# A nanobody against an acetyltransferase

The starting design is a 118-residue nanobody that sits on a loop-rich, largely hydrophobic face of an acetyltransferase.

Target sequence: MKDRFKEWECPKIEEGKLTKYNWMVQNKNGLKLGYKTDIGAFTYINAKNGVIIEDFVQIGSHCSFYSISTIDNKEGQITLKKNCKIGSHSVVMPGVNIGENSIIGAFSFVNKDVPDNVVAAGVPIKIIKKIEGD

Starting nanobody: QVQLVESGGGLVQAGGSLRLSCAASGSISEMPIMGWYRQAPGKQRDFLAVITLEGGTRYADSVKGRFTISRDNAKNTAYLQMNSLKVEDTAVYYCAAVDLEDVLTEYWGQGTQVTVSS

The two are predicted to dock like this:
């Protein structure tokens, strides 16, 4: 299998329009993308209060990242730290930090911080186990 | 591998009720999340409800108060009780799940048709 980041190029982003990979950003000036990031199709990012996606982060399809939420009257920067992975169909709420190398299971609702090096999943998110180092 | 099989679909008059079941089988460790989605013709697959092992739930606004998700952990089975059905609920209903062995792998059933007539 080829490394899909072998020839990585930062995506071209137009406000409120789908990228060539079929994901979309509102408030694009608040988005920071790290090196070799991968964002799945039909994922929505509202970066009004900032969304920071660090190097090697992988995001599945149909995810939602809300740095502002009118449903909860919450706002705050979202930070996805280096090499974390977000399973498809997951929702990340305002102000959440997801730690380095952590894995968020598909179908999760992430309304609080997730520490480094864990597997978490659930509605709301729950830590399932630690990722053991080498 | 995990397989999901939906059942309980069919034809029902508006205002009626149906109960869908989703049985999981195969190499199951634990299923932290099970859920239901639906897809009407020509539309994308829409979220309806999810339930965790501990019974935590989340619903789409469009079905709150009418639909109830539940699960039987011993049987690895999720249920969707659908009340006060509307013609707009006509769709193929899909079960979704995650297994603990690899929480990034999403499993989907083949779907069951629900048709609501007026």
């Amino acid at each position: 299998m080829k490394d899909r980041f072998k020839e990585w190029e930062c995506p071209k982003i137009e406000e409120g329009k789908l990228t060539k990979y079929n994901w979309m950003v509102q408030n694009k000036n608040g988005l920071k993308l790290g090196y070799k990031t991968d964002i799945g199709a039909f994922t929505y990012i509202n970066a009004k209060n900032g969304v920071i996606i660090e190097d090697f982060v992988q995001i599945g399809s149909h995810c939602s990242f809300y740095s502002i939420s009118t449903i909860d009257n919450k706002e705050g920067q979202i930070t996805l730290k280096k090499n974390c992975k977000i399973g498809s169909h997951s929702v990340v709420m305002p102000g959440v930090n997801i730690g380095e190398n952590s894995i968020i299971g598909a179908f999760s609702f992430v309304n609080k911080d997730v520490p480094d090096n864990v597997v978490a999943a659930g509605v709301p998110i729950k830590i399932i186990k630690k990722i053991e180092g080498d | 591998q995990v397989q999901l099989v939906e059942s309980g679909g069919g034809l029902v008059q508006a205002g009626g009720s149906l109960r869908l079941s989703c049985a999981a089988s195969g190499s199951i460790s634990e299923m932290p999340i099970m859920g239901w989605y639906r897809q009407a013709p020509g539309k994308q697959r829409d979220f309806l409800a999810v339930i965790t092992l501990e019974g935590g739930t989340r619903y789409a606004d469009s079905v709150k108060g009418r639909f109830t998700i539940s699960r039987d952990n011993a049987k690895n089975t999720a249920y969707l009780q659908m009340n006060s059905l509307k013609v707009e609920d006509t769709a193929v209903y899909y079960c979704a799940a995650v297994d603990l062995e690899d929480v990034l792998t999403e499993y989907w059933g083949q779907g069951t048709q629900v048709t609501v007539s007026s």

Numbering is sequential along each chain, not by an antibody scheme. The nanobody's CDR3, Ile33, Tyr37 and Trp108 gather around target Phe107, while CDR2 covers target Val123 and reaches Lys126.

All structures and binding effects here are computed, not measured. Each mutant is made from, and compared with, the parent, meaning the best design so far.

## E54D, L100I, E106D

Problem: Should E54D with L100I and E106D be considered a gain-of-binding mutant?

Solution: No, a large loss is predicted. Asp54 keeps the salt bridge to target Lys126, and Ile100 still meets target Ile128. The shorter Asp106 stays against target Phe107 but drops the hydrogen bond to Ser88, though that need not be the cause.

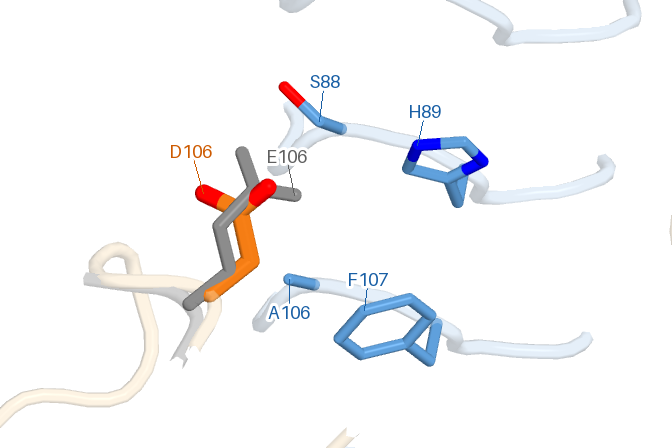
E106D near target Ser88, His89 and Phe107, with the old side chain gray, the new one orange and target residues blue. Dashes in these pictures mark polar contacts in a single prediction; only those that persist from model to model count as bonds in the text.

## G56Y, A96Y, L100Y

Problem: What happens to binding with G56Y, A96Y and L100Y?

Solution: It is predicted to get much weaker, and the mutant cannot be placed reliably. Tyrosines replace residues lying by target Val123, Phe107 and Ile128, respectively, so crowding is plausible.

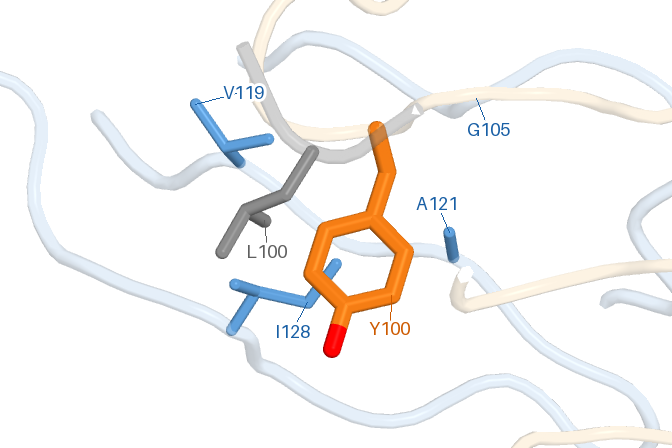
L100Y laid onto the parent's pose, near target Val119, Ala121 and Ile128.

## E54P, G56E, L104V

Problem: Give a verdict on E54P, G56E and L104V: tighter, looser or the same?

Solution: Much looser in the prediction, with an uncertain pose. Proline removes the charge paired with target Lys126, Glu56 adds one near target Val123, and valine shortens the side chain resting on target Lys85 and Ile103. Any could contribute.

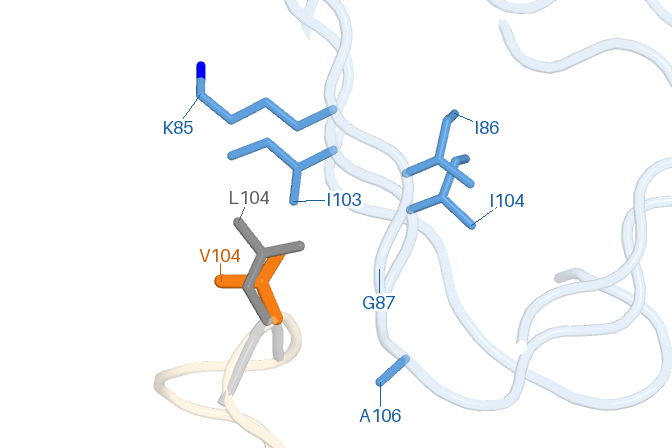
L104V near target Lys85 and Ile103.

## T52N, E54V, R58I

Problem: Do T52N, E54V and R58I together gain binding?

Solution: No, predicted binding falls sharply, and no dependable pose emerges. CDR2 loses its acid facing target Lys126, while its contacts with target Gly122, Val123 and Phe109 all depend on residues that are replaced.

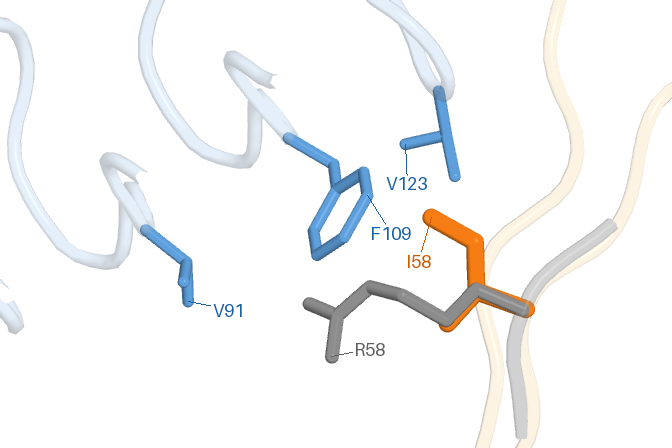
R58I laid onto the parent's pose, near target Phe109 and Val123.

## P32A, E54D, L100I

Problem: What happens if we go with P32A, E54D and L100I?

Solution: Predicted binding improves, and this mutant becomes the parent. Ala32 gives up proline's contact with target Ile128, which Ile100 still touches, and Asp54 holds the bridge to target Lys126. Val98 leaves target Ala106, and Glu106 loses its bond to target Ser88, so the contacts don't explain the gain. The first mutant shares E54D and L100I, which suggests that P32A helps, E106D hurts, or both.

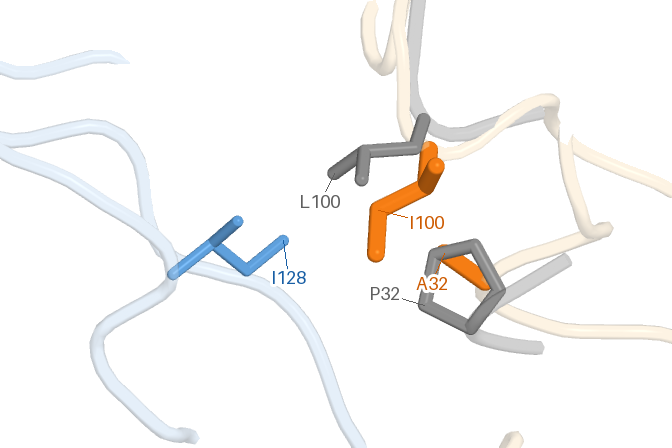
L100I and P32A near target Ile128.

## T57L, A96G, V98R

Problem: Are T57L, A96G and V98R tighter, looser or the same?

Solution: Far looser, as modelled, with no trustworthy placement. Thr57 only grazes target Val123, but Ala96 and Val98 both lie against target Phe107. Removing a methyl group and adding a long, charged side chain may spoil that nonpolar pocket.

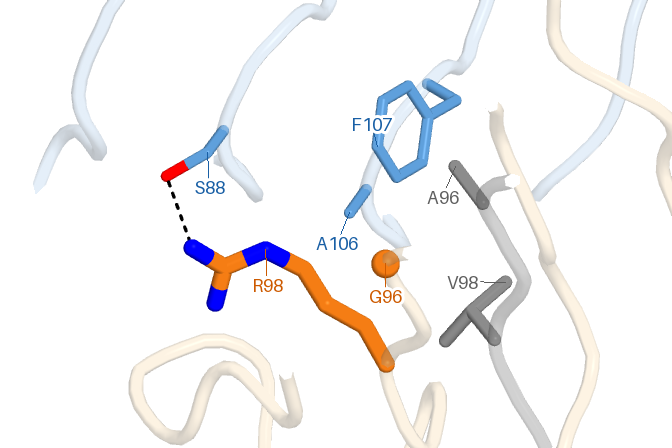
V98R and A96G near target Ala106 and Phe107.

## V98S

Problem: Should V98S count as a gain-of-binding change?

Solution: No, it is predicted to lose binding. Serine still touches target Phe107, but a small, polar side chain probably covers the ring less well than valine's methyl groups.

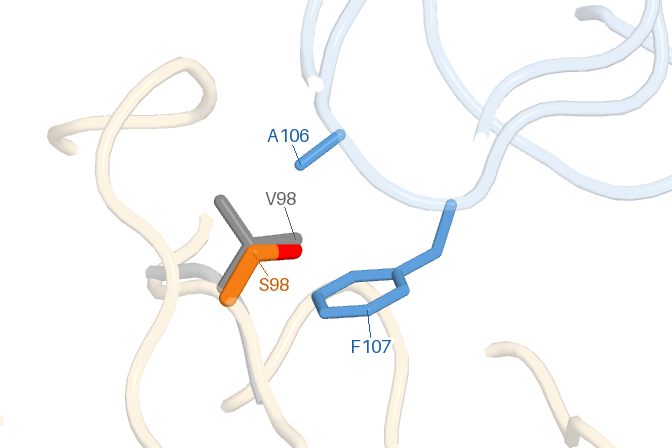
V98S near target Ala106 and Phe107.

## A97L, V103S, E106I

Problem: How does binding respond to A97L, V103S and E106I?

Solution: The prediction is much weaker, and the pose is unresolved. In the parent, Ala97 brushes target Phe107 and Glu106 leans on it. Val103 rests on target Gly105 and Val119, with a backbone hydrogen bond to Ala106. Serine may suit that nonpolar patch poorly, but its effect isn't isolated.

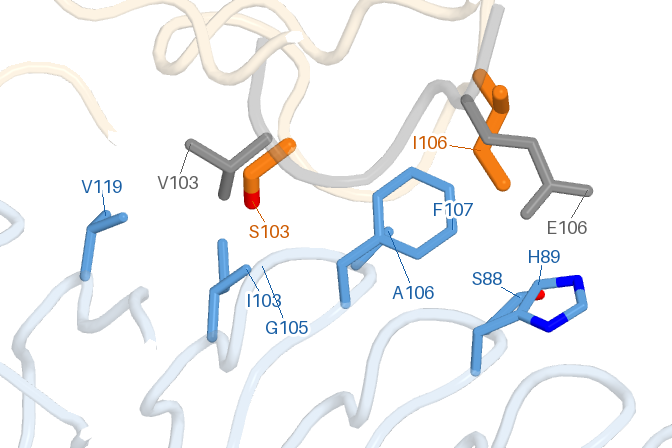
V103S and E106I near target Gly105, Phe107 and Val119.

## V50I, T57S, L104I

Problem: What is the verdict on V50I, T57S and L104I?

Solution: Much looser, by prediction. Ile50 keeps its contact with target Val123, and Ser57 still only skims it. Ile104 retains target Ile103 but loses Lys85. Branching nearer the backbone may fit worse here, although the other changes could share the blame.

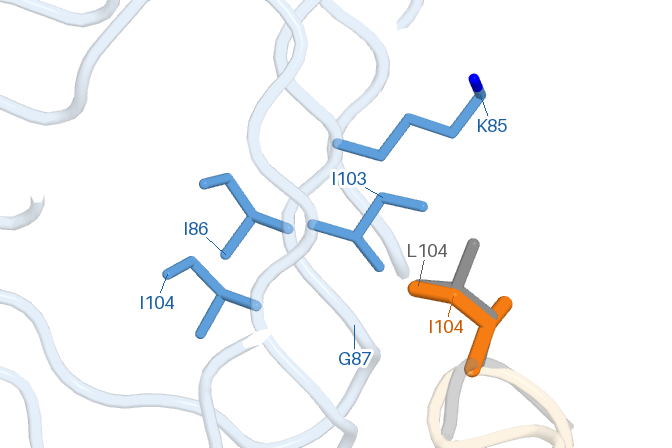
L104I near target Lys85 and Ile103.

## D54E, V103G, L104I

Problem: Is D54E with V103G and L104I a gain-of-binding mutant?

Solution: No, a steep loss is expected, and the placement is unreliable. Glu54 already paired with target Lys126 in the starting design. Suspicion therefore falls on CDR3, where glycine removes the side chain covering target Val119 and isoleucine reshapes the one by target Lys85.

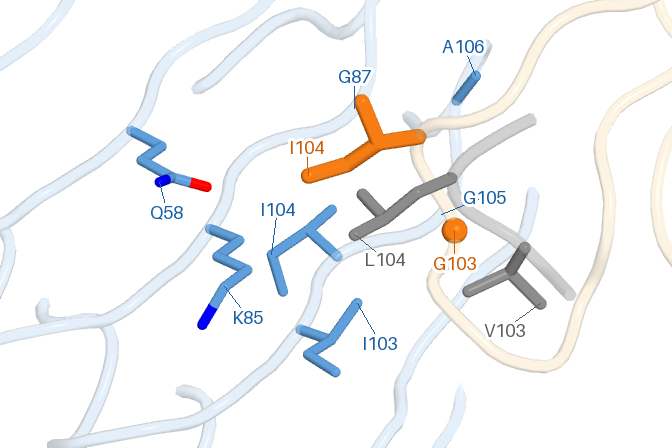
V103G and L104I near target Lys85, Ile103 and Gly105.

## T52D

Problem: What does T52D do to binding?

Solution: It improves in the prediction, and T52D is carried into the new parent. Thr52 simply rested on target Gly122 and Val123. Aspartate keeps the Gly122 contact, hydrogen-bonds to the Val123 backbone and takes over the Lys126 salt bridge from Asp54, which stays against that lysine. Val98 also regains target Ala106. The likely advantage is a short carboxylate serving both a backbone group and a positive charge.

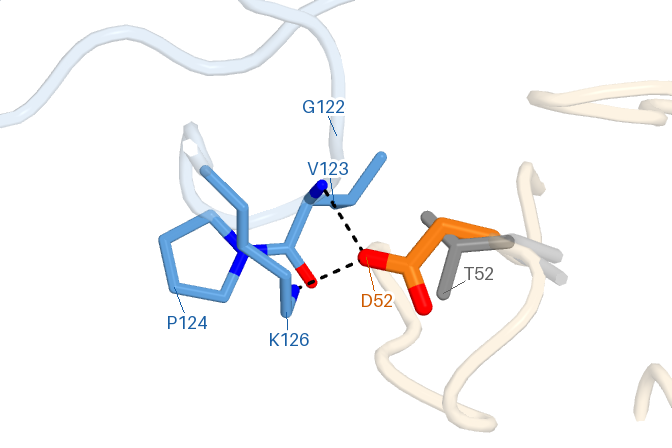
T52D near target Gly122, Val123 and Lys126.

## E106M

Problem: Is E106M tighter, looser or the same?

Solution: About the same in predicted binding, so the parent stays. Glutamate touches target Phe107, whereas methionine also reaches Ser88, His89 and Ala106. The nanobody's Tyr37 gains a hydrogen bond to target His89. These extra contacts bring no evident benefit, and the charge at 106 appears dispensable.

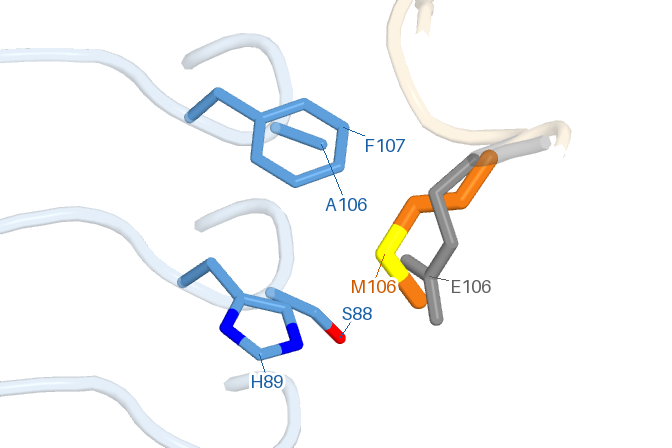
E106M near target Ser88, His89, Ala106 and Phe107.

## G56D, T57S, V103F

Problem: Should G56D with T57S and V103F be considered a gain?

Solution: No, the mutant is predicted to lose binding. Asp56 adds a bridge to target Lys126, and Ser57 stays peripheral. Phe103 keeps valine's contacts and extends to target Ala121 and Ile128, while Ile100 loses Ile128. The ring may displace its neighbor, or the acids may crowd one another.

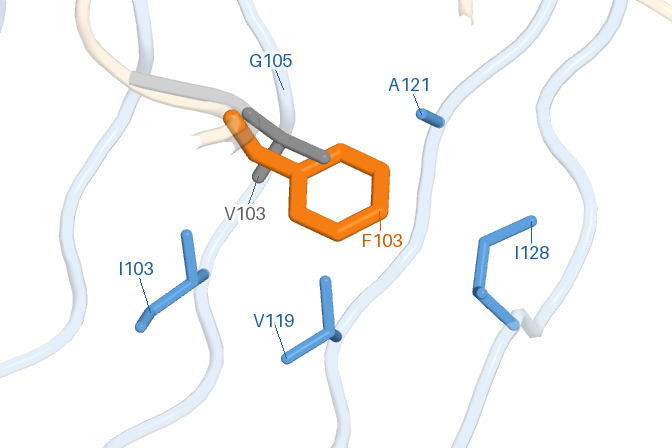
V103F near target Val119, Ala121 and Ile128.

## D52V, V98I, L104I

Problem: What happens with D52V, V98I and L104I?

Solution: Modelled binding gets far weaker, leaving the pose in doubt. Valine cannot reproduce Asp52's polar bonds to target Val123 and Lys126. The isoleucines also alter the fit beside target Phe107 and Lys85, so the cause is unclear.

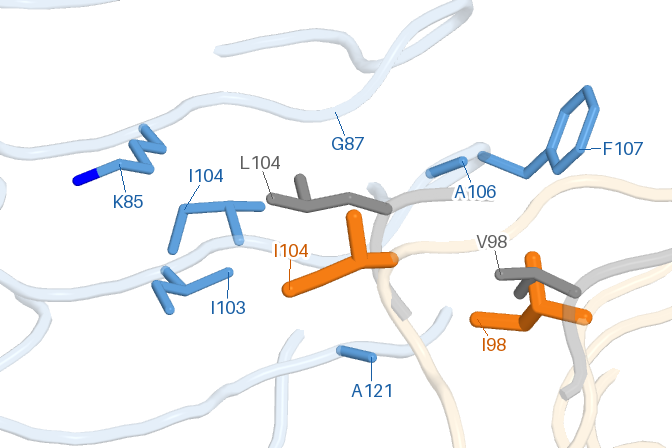
L104I and V98I near target Lys85, Ile103 and Phe107.

## D52E

Problem: Give a verdict on D52E: tighter, looser or the same?

Solution: Looser, as predicted binding goes. Glutamate keeps the bridge to target Lys126 and touches Val123, but loses the backbone hydrogen bond and the Gly122 contact. Asp54 also leaves the lysine. Charge alone seems insufficient, since the extra methylene probably misplaces the carboxylate.

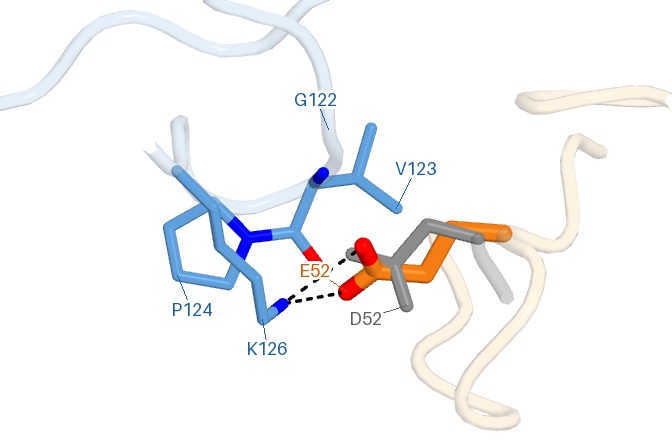
D52E near target Gly122, Val123 and Lys126.

## V98P

Problem: Is V98P a gain-of-binding change?

Solution: No, the computed loss is large. Proline keeps target Phe107 but loses Ala106. Further away, Ile100 leaves target Ile128, Asp52 leaves target Gly122, and Asp54 resumes its salt bridge. Proline's constrained backbone may bend CDR3 and shift the whole fit.

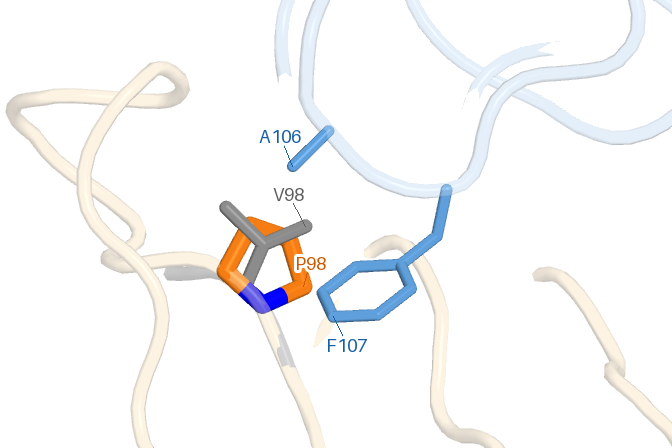
V98P near target Ala106 and Phe107.

## I33F, G56P, R58K

Problem: Where do I33F, G56P and R58K leave binding?

Solution: Much weaker, according to the prediction. Phe33 trades target Phe107 for Ala121 and keeps Gly122, which Asp52 loses. Pro56 remains marginal, and Lys58 adds target Val123 to its Phe109 contact. The bulkier residue at 33 may disturb the center, but it isn't tested alone.

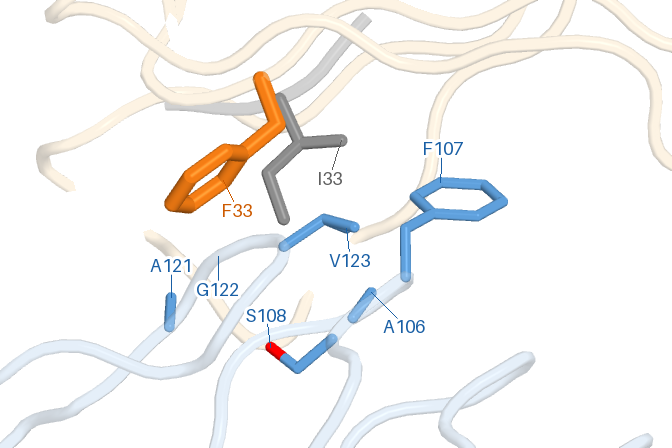
I33F near target Phe107, Ala121 and Gly122.

## D52L

Problem: Does D52L come out tighter, looser or the same?

Solution: Far looser in the prediction, with no reliable pose. Leucine resembles aspartate in shape but cannot hydrogen-bond through its side chain to target Val123 or pair with Lys126. Those polar interactions probably matter here.

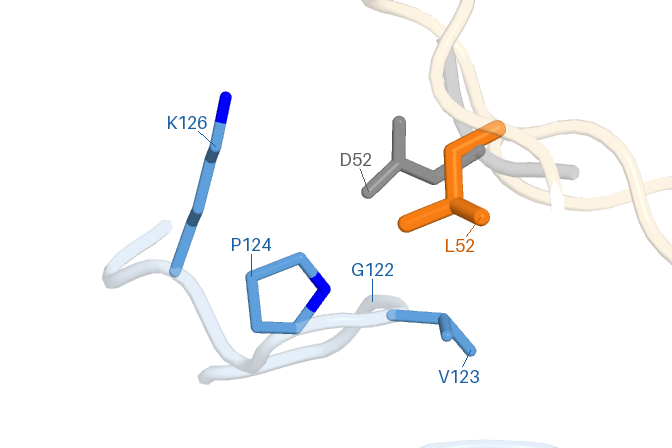
D52L near target Gly122, Val123 and Lys126.

## The resulting design: P32A, T52D, E54D, L100I

The best design overall carries these four changes. Its predicted binding is much better than the starting design's, and its interface is modelled with confidence.

Final nanobody: QVQLVESGGGLVQAGGSLRLSCAASGSISEMAIMGWYRQAPGKQRDFLAVIDLDGGTRYADSVKGRFTISRDNAKNTAYLQMNSLKVEDTAVYYCAAVDIEDVLTEYWGQGTQVTVSS

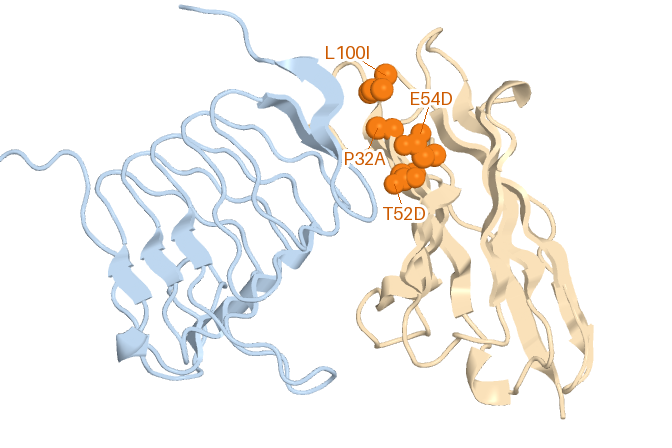
The final complex, with the target pale blue, the nanobody pale orange and the changed side chains as orange spheres.

## What this target wants

The predictions favor a short acid at nanobody position 52, reaching both the backbone of target Val123 and the charge of Lys126. Glutamate there does worse, and leucine far worse.

They also favor compact, nonpolar side chains around target Phe107, which the best design supplies with Ile33, Ala96 and Val98, backed by Tyr37 and Trp108. Avoid serine or proline at 98. Position 106 accepts glutamate or methionine.

Along CDR3, the favored arrangement has Ile100 on target Ile128, Val103 on target Gly105 and Val119 with its backbone bond to Ala106, and Leu104 on target Lys85 and Ile103. Every mutant altering 103 or 104 is predicted to bind worse, though always alongside other changes. Keep those two residues, and don't assume that bulkier side chains or more contacts will improve the prediction.